User: The target is a site-specific RNA endonuclease, or possibly one domain of it: METINVHVRRSKLRRFFETEMRKTNAQIKEKCLNDGYGEYIFIRFSPHMIDRLTDRHIDEHKTMELFNKIETRLPEIFDFLKMEDRPNRLEITDGNMWIGMTVDLIEEGKPYHGLCCRMIIENPKRLAGKMSAVVLKVDQ

The starting binder is: LTEEQKAFKALLEDLIEGNKEQVAKFSRMIPGGPDPESFSTKEDKDEWIAEFKKNIAVQEAAIAAL

Modelled complex:
């Protein structure tokens, strides 16, 4: 019984993020192009992200609030994407919630860069990893 | 079945239908294409399809146990 309730919640979370992330990606794309980048960012998520929310009892609305703040750091995200010795992970945090994303392999010449979220943590005591990720702090 | 069990079965059937739709949709996607809603890699595509199939199996087993 407990296992089936977890699977029901995971299915509802997946539908929620599919719907909400489509809205977020449309906003990010519009801002990227309006700001003159000539290319845009597209956020994806993996089943592992859904597992983390379920296992760690993380609120999906708080999570989407953090995703919706990605557009406030677009210059820094494009700087990250163009780094020569780029770390594997980009992290976004408001000091309490942390999302970790990796760059998708994208065929050269595509008009977008994909970032796939595989990590989410709710921990106000978490310290930024200085050597393993670029960390961008956003406002509450 | 009780009315509560019938309602739970209907919920599971809806979830199964949705997961089957996602398997079919994702199976048609070609990784690395120009559509950002497609997958970047075959591995990411296979991971999601496996997740949907796992969910279907759990949900079908739950219906069978009613």

Expert: Every structure and binding outcome here comes from computation, not from experiment.

User: What does E47S do in the binder's second helix?

Expert: It is predicted to be neutral. Neither Glu47 nor Ser47 gives a binder that can be placed reliably on the target, so the starting design remains the current lead.

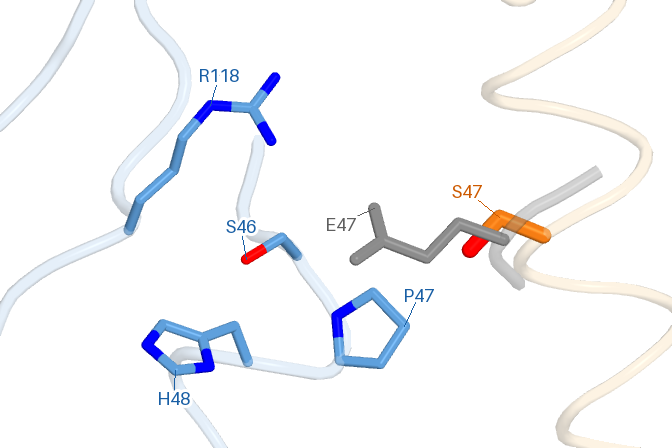
E47S near target Ser46, Pro47, His48 and Arg118, with the old side chain gray, the new one orange and target residues blue. Only one of the repeated predictions is pictured each time, with dashes for its possible hydrogen bonds; the discussion ignores those that don't recur across predictions.

User: And P36I, in the loop?

Expert: Predicted affinity is about the same. The binder's placement stays uncertain with proline or isoleucine, and the change is dropped.

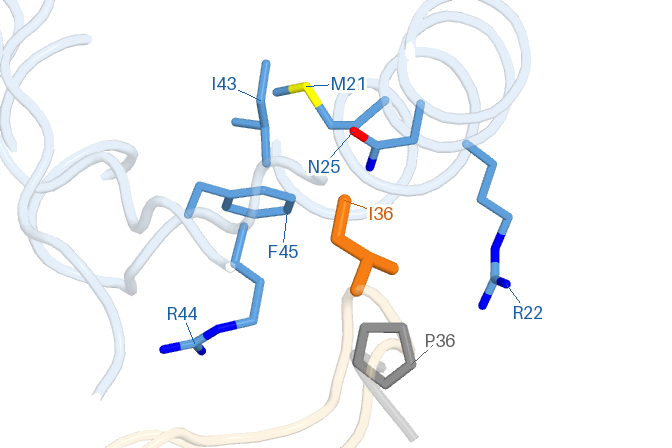
P36I near target Arg22, Ile43 and Arg44, with the old binder laid onto the new pose.

User: What about E51W, in the second helix?

Expert: It brings a large predicted gain and becomes the current lead. The binder now has a defined pose, with Trp51 lying against target Arg10, Arg14, Pro47 and Ile50 and hydrogen bonding to target Asp51. The indole plausibly suits this patch by pairing a broad nonpolar face with a hydrogen bond donor.

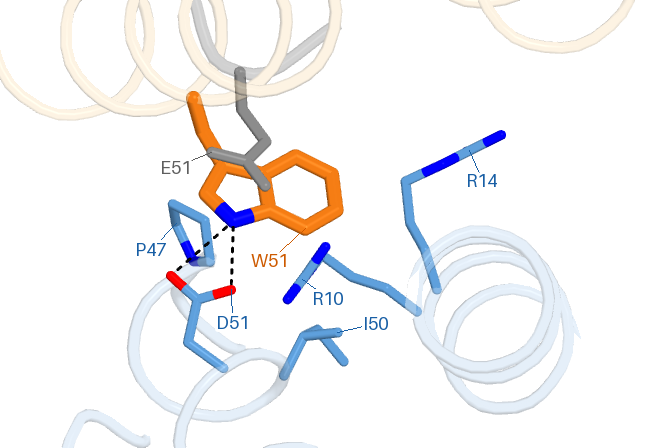
E51W among target Arg10, Arg14, Pro47, Ile50 and Asp51.

User: How does K54E fare, one turn along?

Expert: It is predicted to strengthen binding and is carried forward. Binder Lys54 has no consistent partner, whereas Glu54 rests against target His7 and forms a salt bridge with Arg10, so an acid appears to suit this basic spot. Elsewhere, binder Asp14 gains a salt bridge to target Arg15, while binder Leu12 and Leu15 lose contact with target His7.

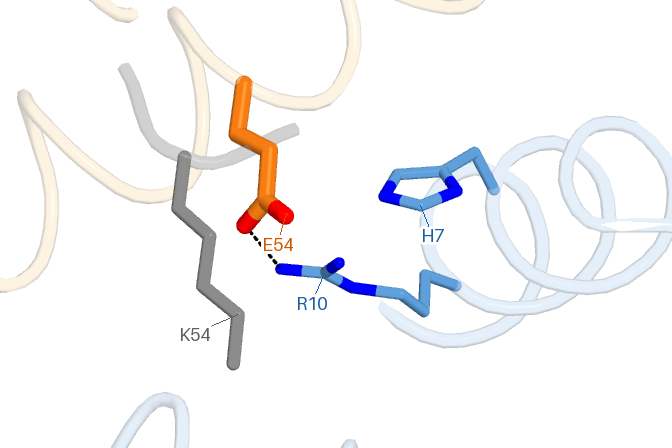
K54E beside target His7 and Arg10.

User: What happens with S40M+W51R+N55S+Q59F?

Expert: The combination is predicted to be neutral and is not kept. In the binder's loop, Met40 gives up target Asp104 and only grazes Arg44. In its second helix, Arg51 has less packing than tryptophan and sits near the like charge of target Arg10, but forms a salt bridge with target Asp51. Binder Ser55 adds a hydrogen bond to target His7, and binder Phe59 trades hydrogen bonds for wider packing. These effects may offset one another.

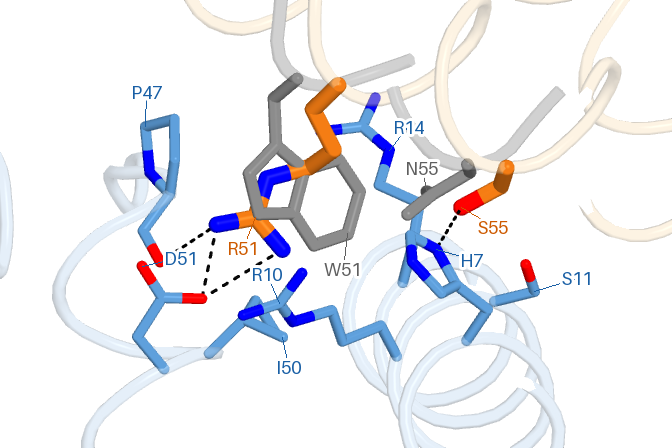
W51R+N55S near target His7, Arg10, Pro47 and Asp51.

User: And V58M, in the second helix?

Expert: This mutant is expected to be a much weaker binder, so valine stays. Binder Val58 nestles against target Thr3, Ile4 and His7, while methionine keeps only His7. Binder Phe8 and Leu12 also lose target Ile4, suggesting that the longer side chain disrupts a closely fitted nonpolar cluster.

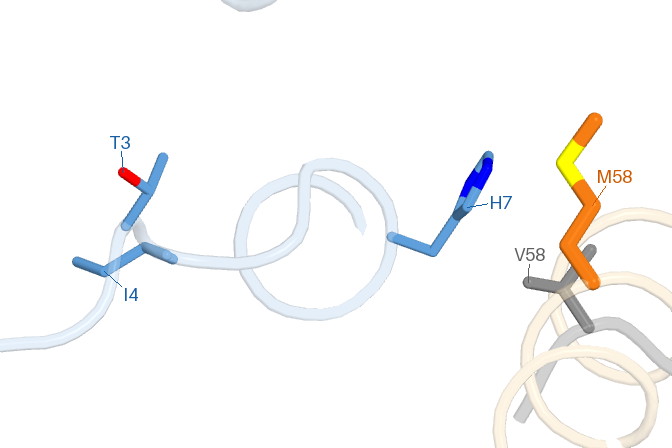
V58M beside target Thr3, Ile4 and His7.

User: What does S40E do in the loop?

Expert: Predicted affinity hardly moves, and the current lead stands. Binder Ser40 touches target Asp104. Glutamate adds a salt bridge to target Arg44 and a hydrogen bond to the Leu105 backbone, but its charge lies close to Asp104, which may cancel the benefit.

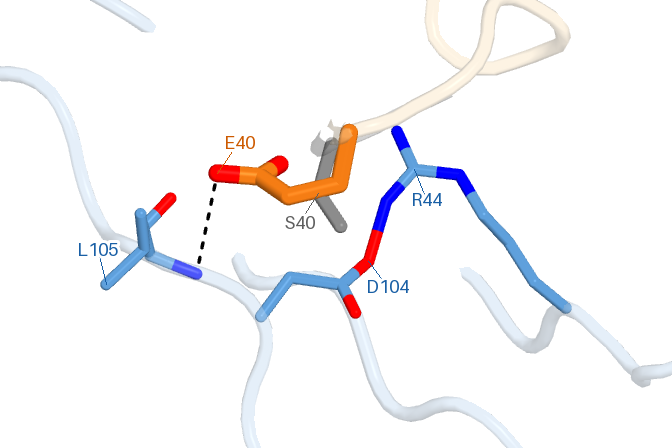
S40E with target Arg44, Asp104 and Leu105.

User: How about E54Y?

Expert: It gives a large predicted loss and is dropped. Binder Tyr54 only brushes target Arg10, without glutamate's salt bridge or its contact with His7. Losing the charge pair probably matters, though lysine lacks it too, and shifted contacts along the binder's first helix may add to the cost.

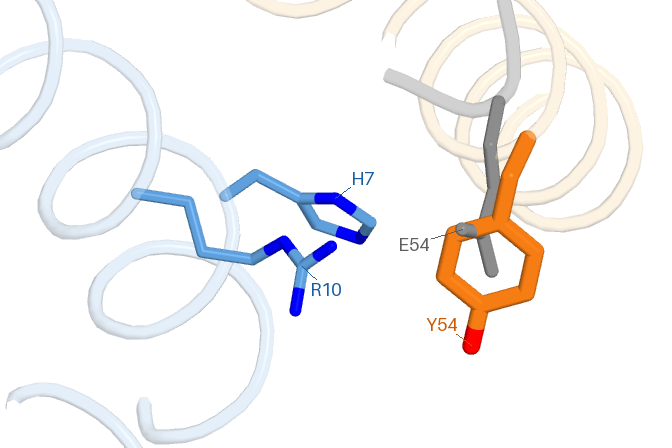
E54Y beside target His7 and Arg10.

User: And D44E, early in the second helix?

Expert: It is predicted to be neutral, so aspartate remains. Binder Asp44 pairs with target Arg118, while the longer glutamate pairs with target Arg44 and approaches the acidic Asp104. One salt bridge seems to stand in for the other.

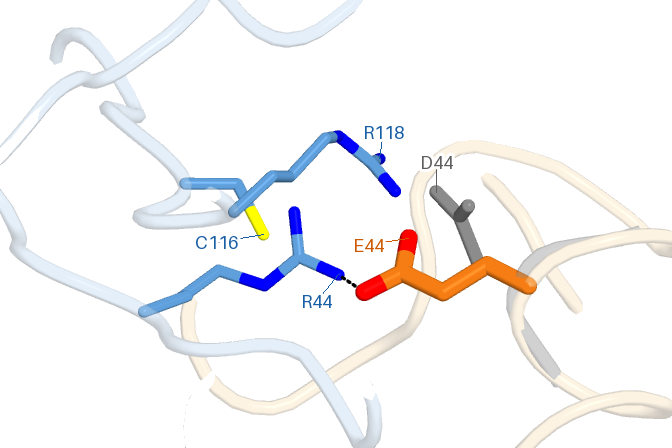
D44E near target Arg44, Cys116 and Arg118.

User: What comes of G18F+D35Y+F39P+E47K?

Expert: This mutant is predicted to be beneficial and becomes the current lead. In the binder's first helix, Gly18 scarcely reaches target Arg15, whereas Phe18 lies against both Arg14 and Arg15. In the loop, binder Tyr35 gains a backbone hydrogen bond to target Arg44, which binder Pro39 lightly touches. Binder Lys47 loses glutamate's hydrogen bond to target His48, while binder Gln22 and Lys25 newly engage target Glu18. Aromatic packing against the arginines could help, but no single change can take the credit.

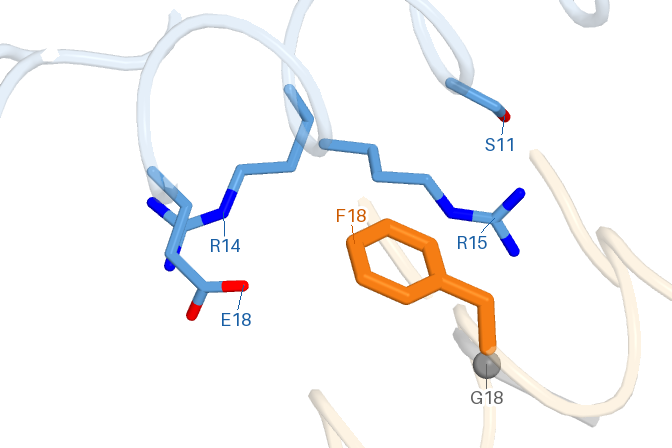
G18F beside target Ser11, Arg14, Arg15 and Glu18.

User: What does Y35N do?

Expert: Predicted binding is essentially unchanged, and tyrosine stays. Binder Asn35 loses the backbone hydrogen bond to target Arg44 and just skims Tyr112. New packing by binder Pro36 and Glu37 may compensate.

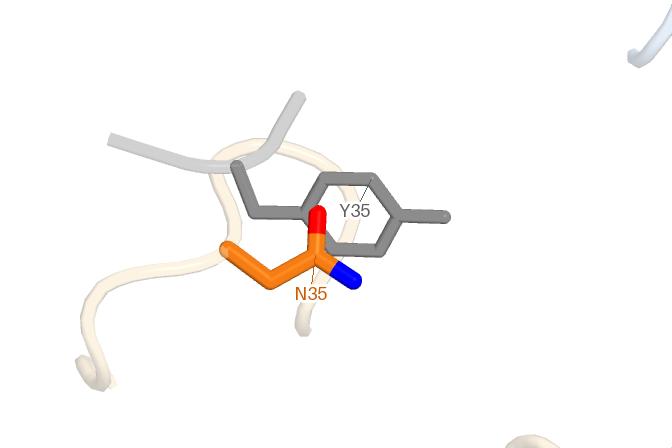
Y35N, with no target residue close enough to be drawn.

User: And S38N+K47N+F52M+N55H?

Expert: Together they are predicted to weaken binding, and none is kept. Binder Asn38 retains the backbone hydrogen bond to target Arg44 but loses serine's side-chain bond. Binder His55 touches target His7 and Arg10 without asparagine's hydrogen bonds to Arg10 and Ser11. Binder positions 47 and 52 keep their partners, target Pro47 and Arg14. The missing hydrogen bonds are a possible cause, although the changes are not separated.

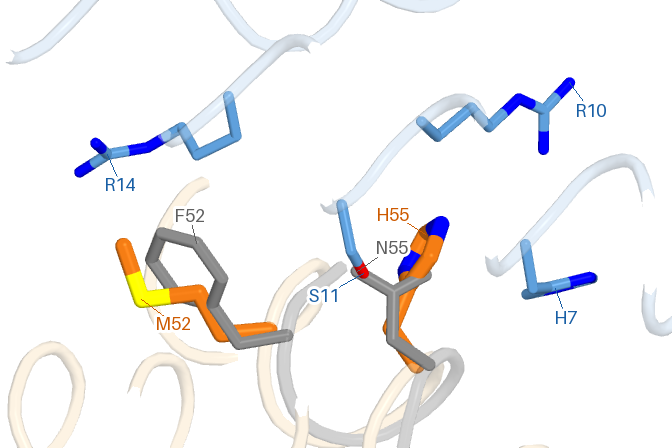
F52M+N55H near target His7, Arg10, Ser11 and Arg14.

User: How does F8I+F18D+S38Q+Q59Y compare?

Expert: Predicted affinity is far lower, so the current lead holds. Binder Ile8 loses phenylalanine's contact with target Ile4, and binder Asp18 replaces packing against target Arg14 and Arg15 with a salt bridge to Arg14. Binder Gln38 keeps only the backbone bond to target Arg44, while binder Tyr59 preserves glutamine's hydrogen bonds and adds packing. Removing both phenylalanines may loosen the first helix, though neither change is tested alone.

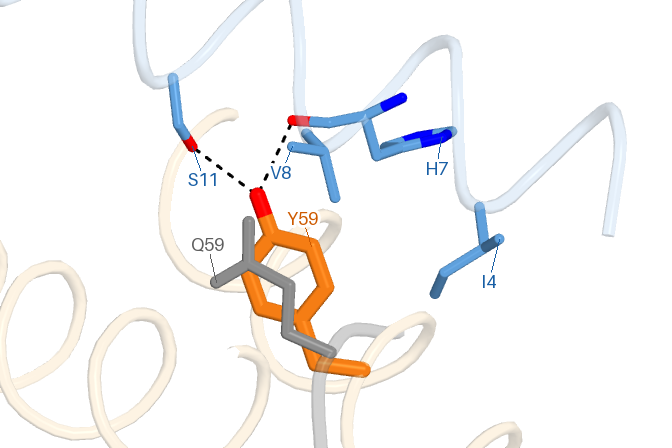
Q59Y beside target Ile4, His7, Val8 and Ser11.

User: What about Y35Q?

Expert: It is predicted to be neutral and is not adopted. Binder Gln35 makes the same backbone hydrogen bond to target Arg44 as tyrosine. Together with Y35N, this suggests that the aromatic ring contributes little here.

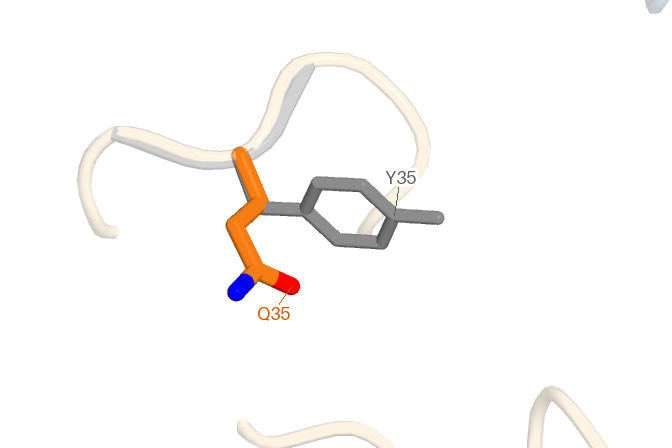
Y35Q, with no target residue near enough to show.

User: And E37G, also in the loop?

Expert: There is no clear predicted gain or loss, so glutamate stays. Binder Glu37 forms a salt bridge with target Arg22 but sits near the acidic Glu18. Glycine removes both the attraction and the repulsion, perhaps an even trade. Its backbone bonds to target Arg14, while binder Tyr35 and Ser38 lose their backbone bonds to target Arg44.

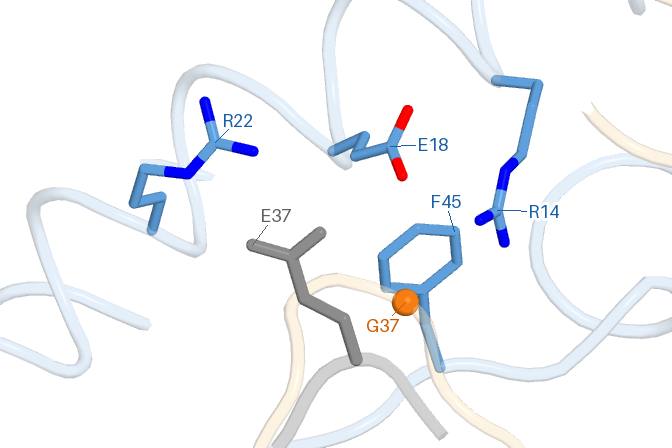
E37G near target Arg14, Glu18, Arg22 and Phe45.

User: What does A62M do, late in the second helix?

Expert: Predicted affinity is similar, and alanine is retained. Binder Ala62 touches target Ile4, while methionine meets Asn5 instead. Binder Phe8, Leu12 and Val58 also lose target Ile4, and the contacts do not explain why this is tolerated.

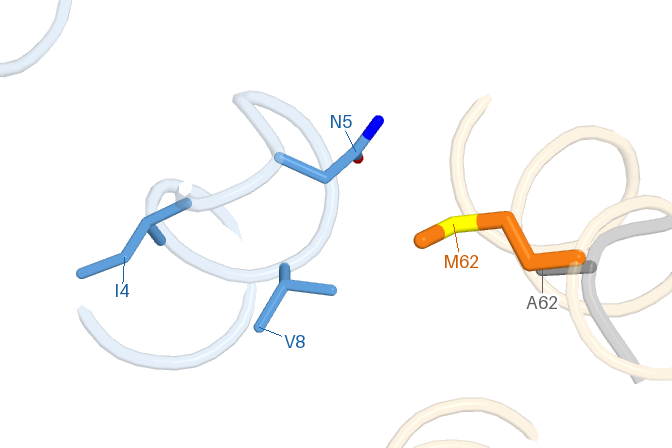
A62M beside target Ile4, Asn5 and Val8.

User: How about W51D?

Expert: It is predicted to be neutral, and tryptophan stays. The binder's new aspartate gives up target Arg14, Pro47 and Ile50 and sits near the target's own Asp51, but forms a salt bridge with Arg10. That is surprising given the large predicted gain from E51W. The salt bridge and the changes adopted since may hold the pose, but the contacts do not settle it.

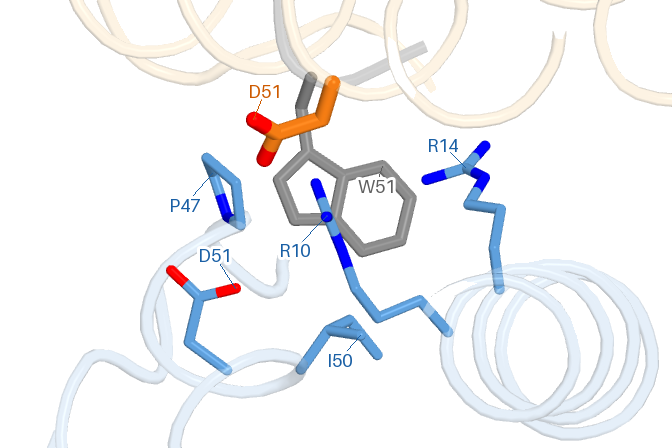
W51D among target Arg10, Arg14, Pro47, Ile50 and Asp51.

User: And N19A+G33L+W51Y+N55Q?

Expert: This mutant is predicted to be strongly deleterious and is set aside. In the first helix, binder Ala19 loses asparagine's hydrogen bond to target Ser11, while binder Leu33 keeps the loop's backbone bond to target Arg44. Binder Tyr51 retains much of tryptophan's footprint but loses target Arg14, and binder Gln55 shifts from target Arg10 to His7 while still bonding to Ser11. Since W51D is tolerated, losing tryptophan alone seems an insufficient explanation.

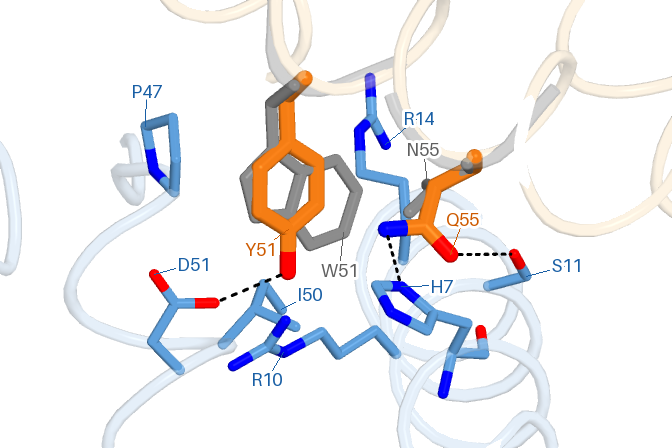
W51Y+N55Q near target His7, Arg10, Ser11, Arg14 and Asp51.

User: Which design ranks highest overall?

Expert: It carries G18F+D35Y+F39P+E47K+E51W+K54E, has a confidently modelled interface, and is expected to be a far stronger binder than the start: LTEEQKAFKALLEDLIEFNKEQVAKFSRMIPGGPYPESPSTKEDKDKWIAWFKENIAVQEAAIAAL

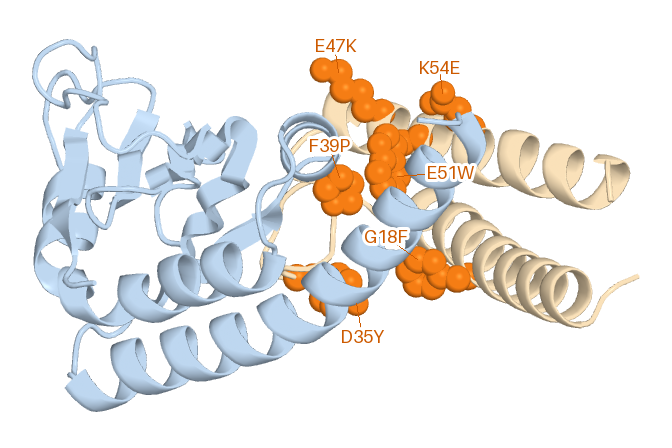
The final complex, with the target pale blue, the binder pale orange and side chains that differ from the start as orange spheres.

User: What does this target want from a binder?

Expert: The predictions favor aromatic and acidic side chains around the target's Arg10, Arg14 and Arg15. On the binder, that means Trp51, although aspartate is tolerated there in the top design, and Glu54 facing target Arg10. They also favor compact Val58 on the binder, against target Thr3, Ile4 and His7.

Support for binder Phe8 and Phe18 as packing residues, and for Asn19, Ser38 and Asn55 as small hydrogen bonding ones, comes only from combined changes. The binder's loop holds target Arg44 largely through its backbone and tolerates the single changes tried at positions 35, 37 and 40. The predictions argue most clearly against tyrosine at binder position 54 and methionine at 58, and suggest little benefit from adding a salt bridge that also brings like charges together.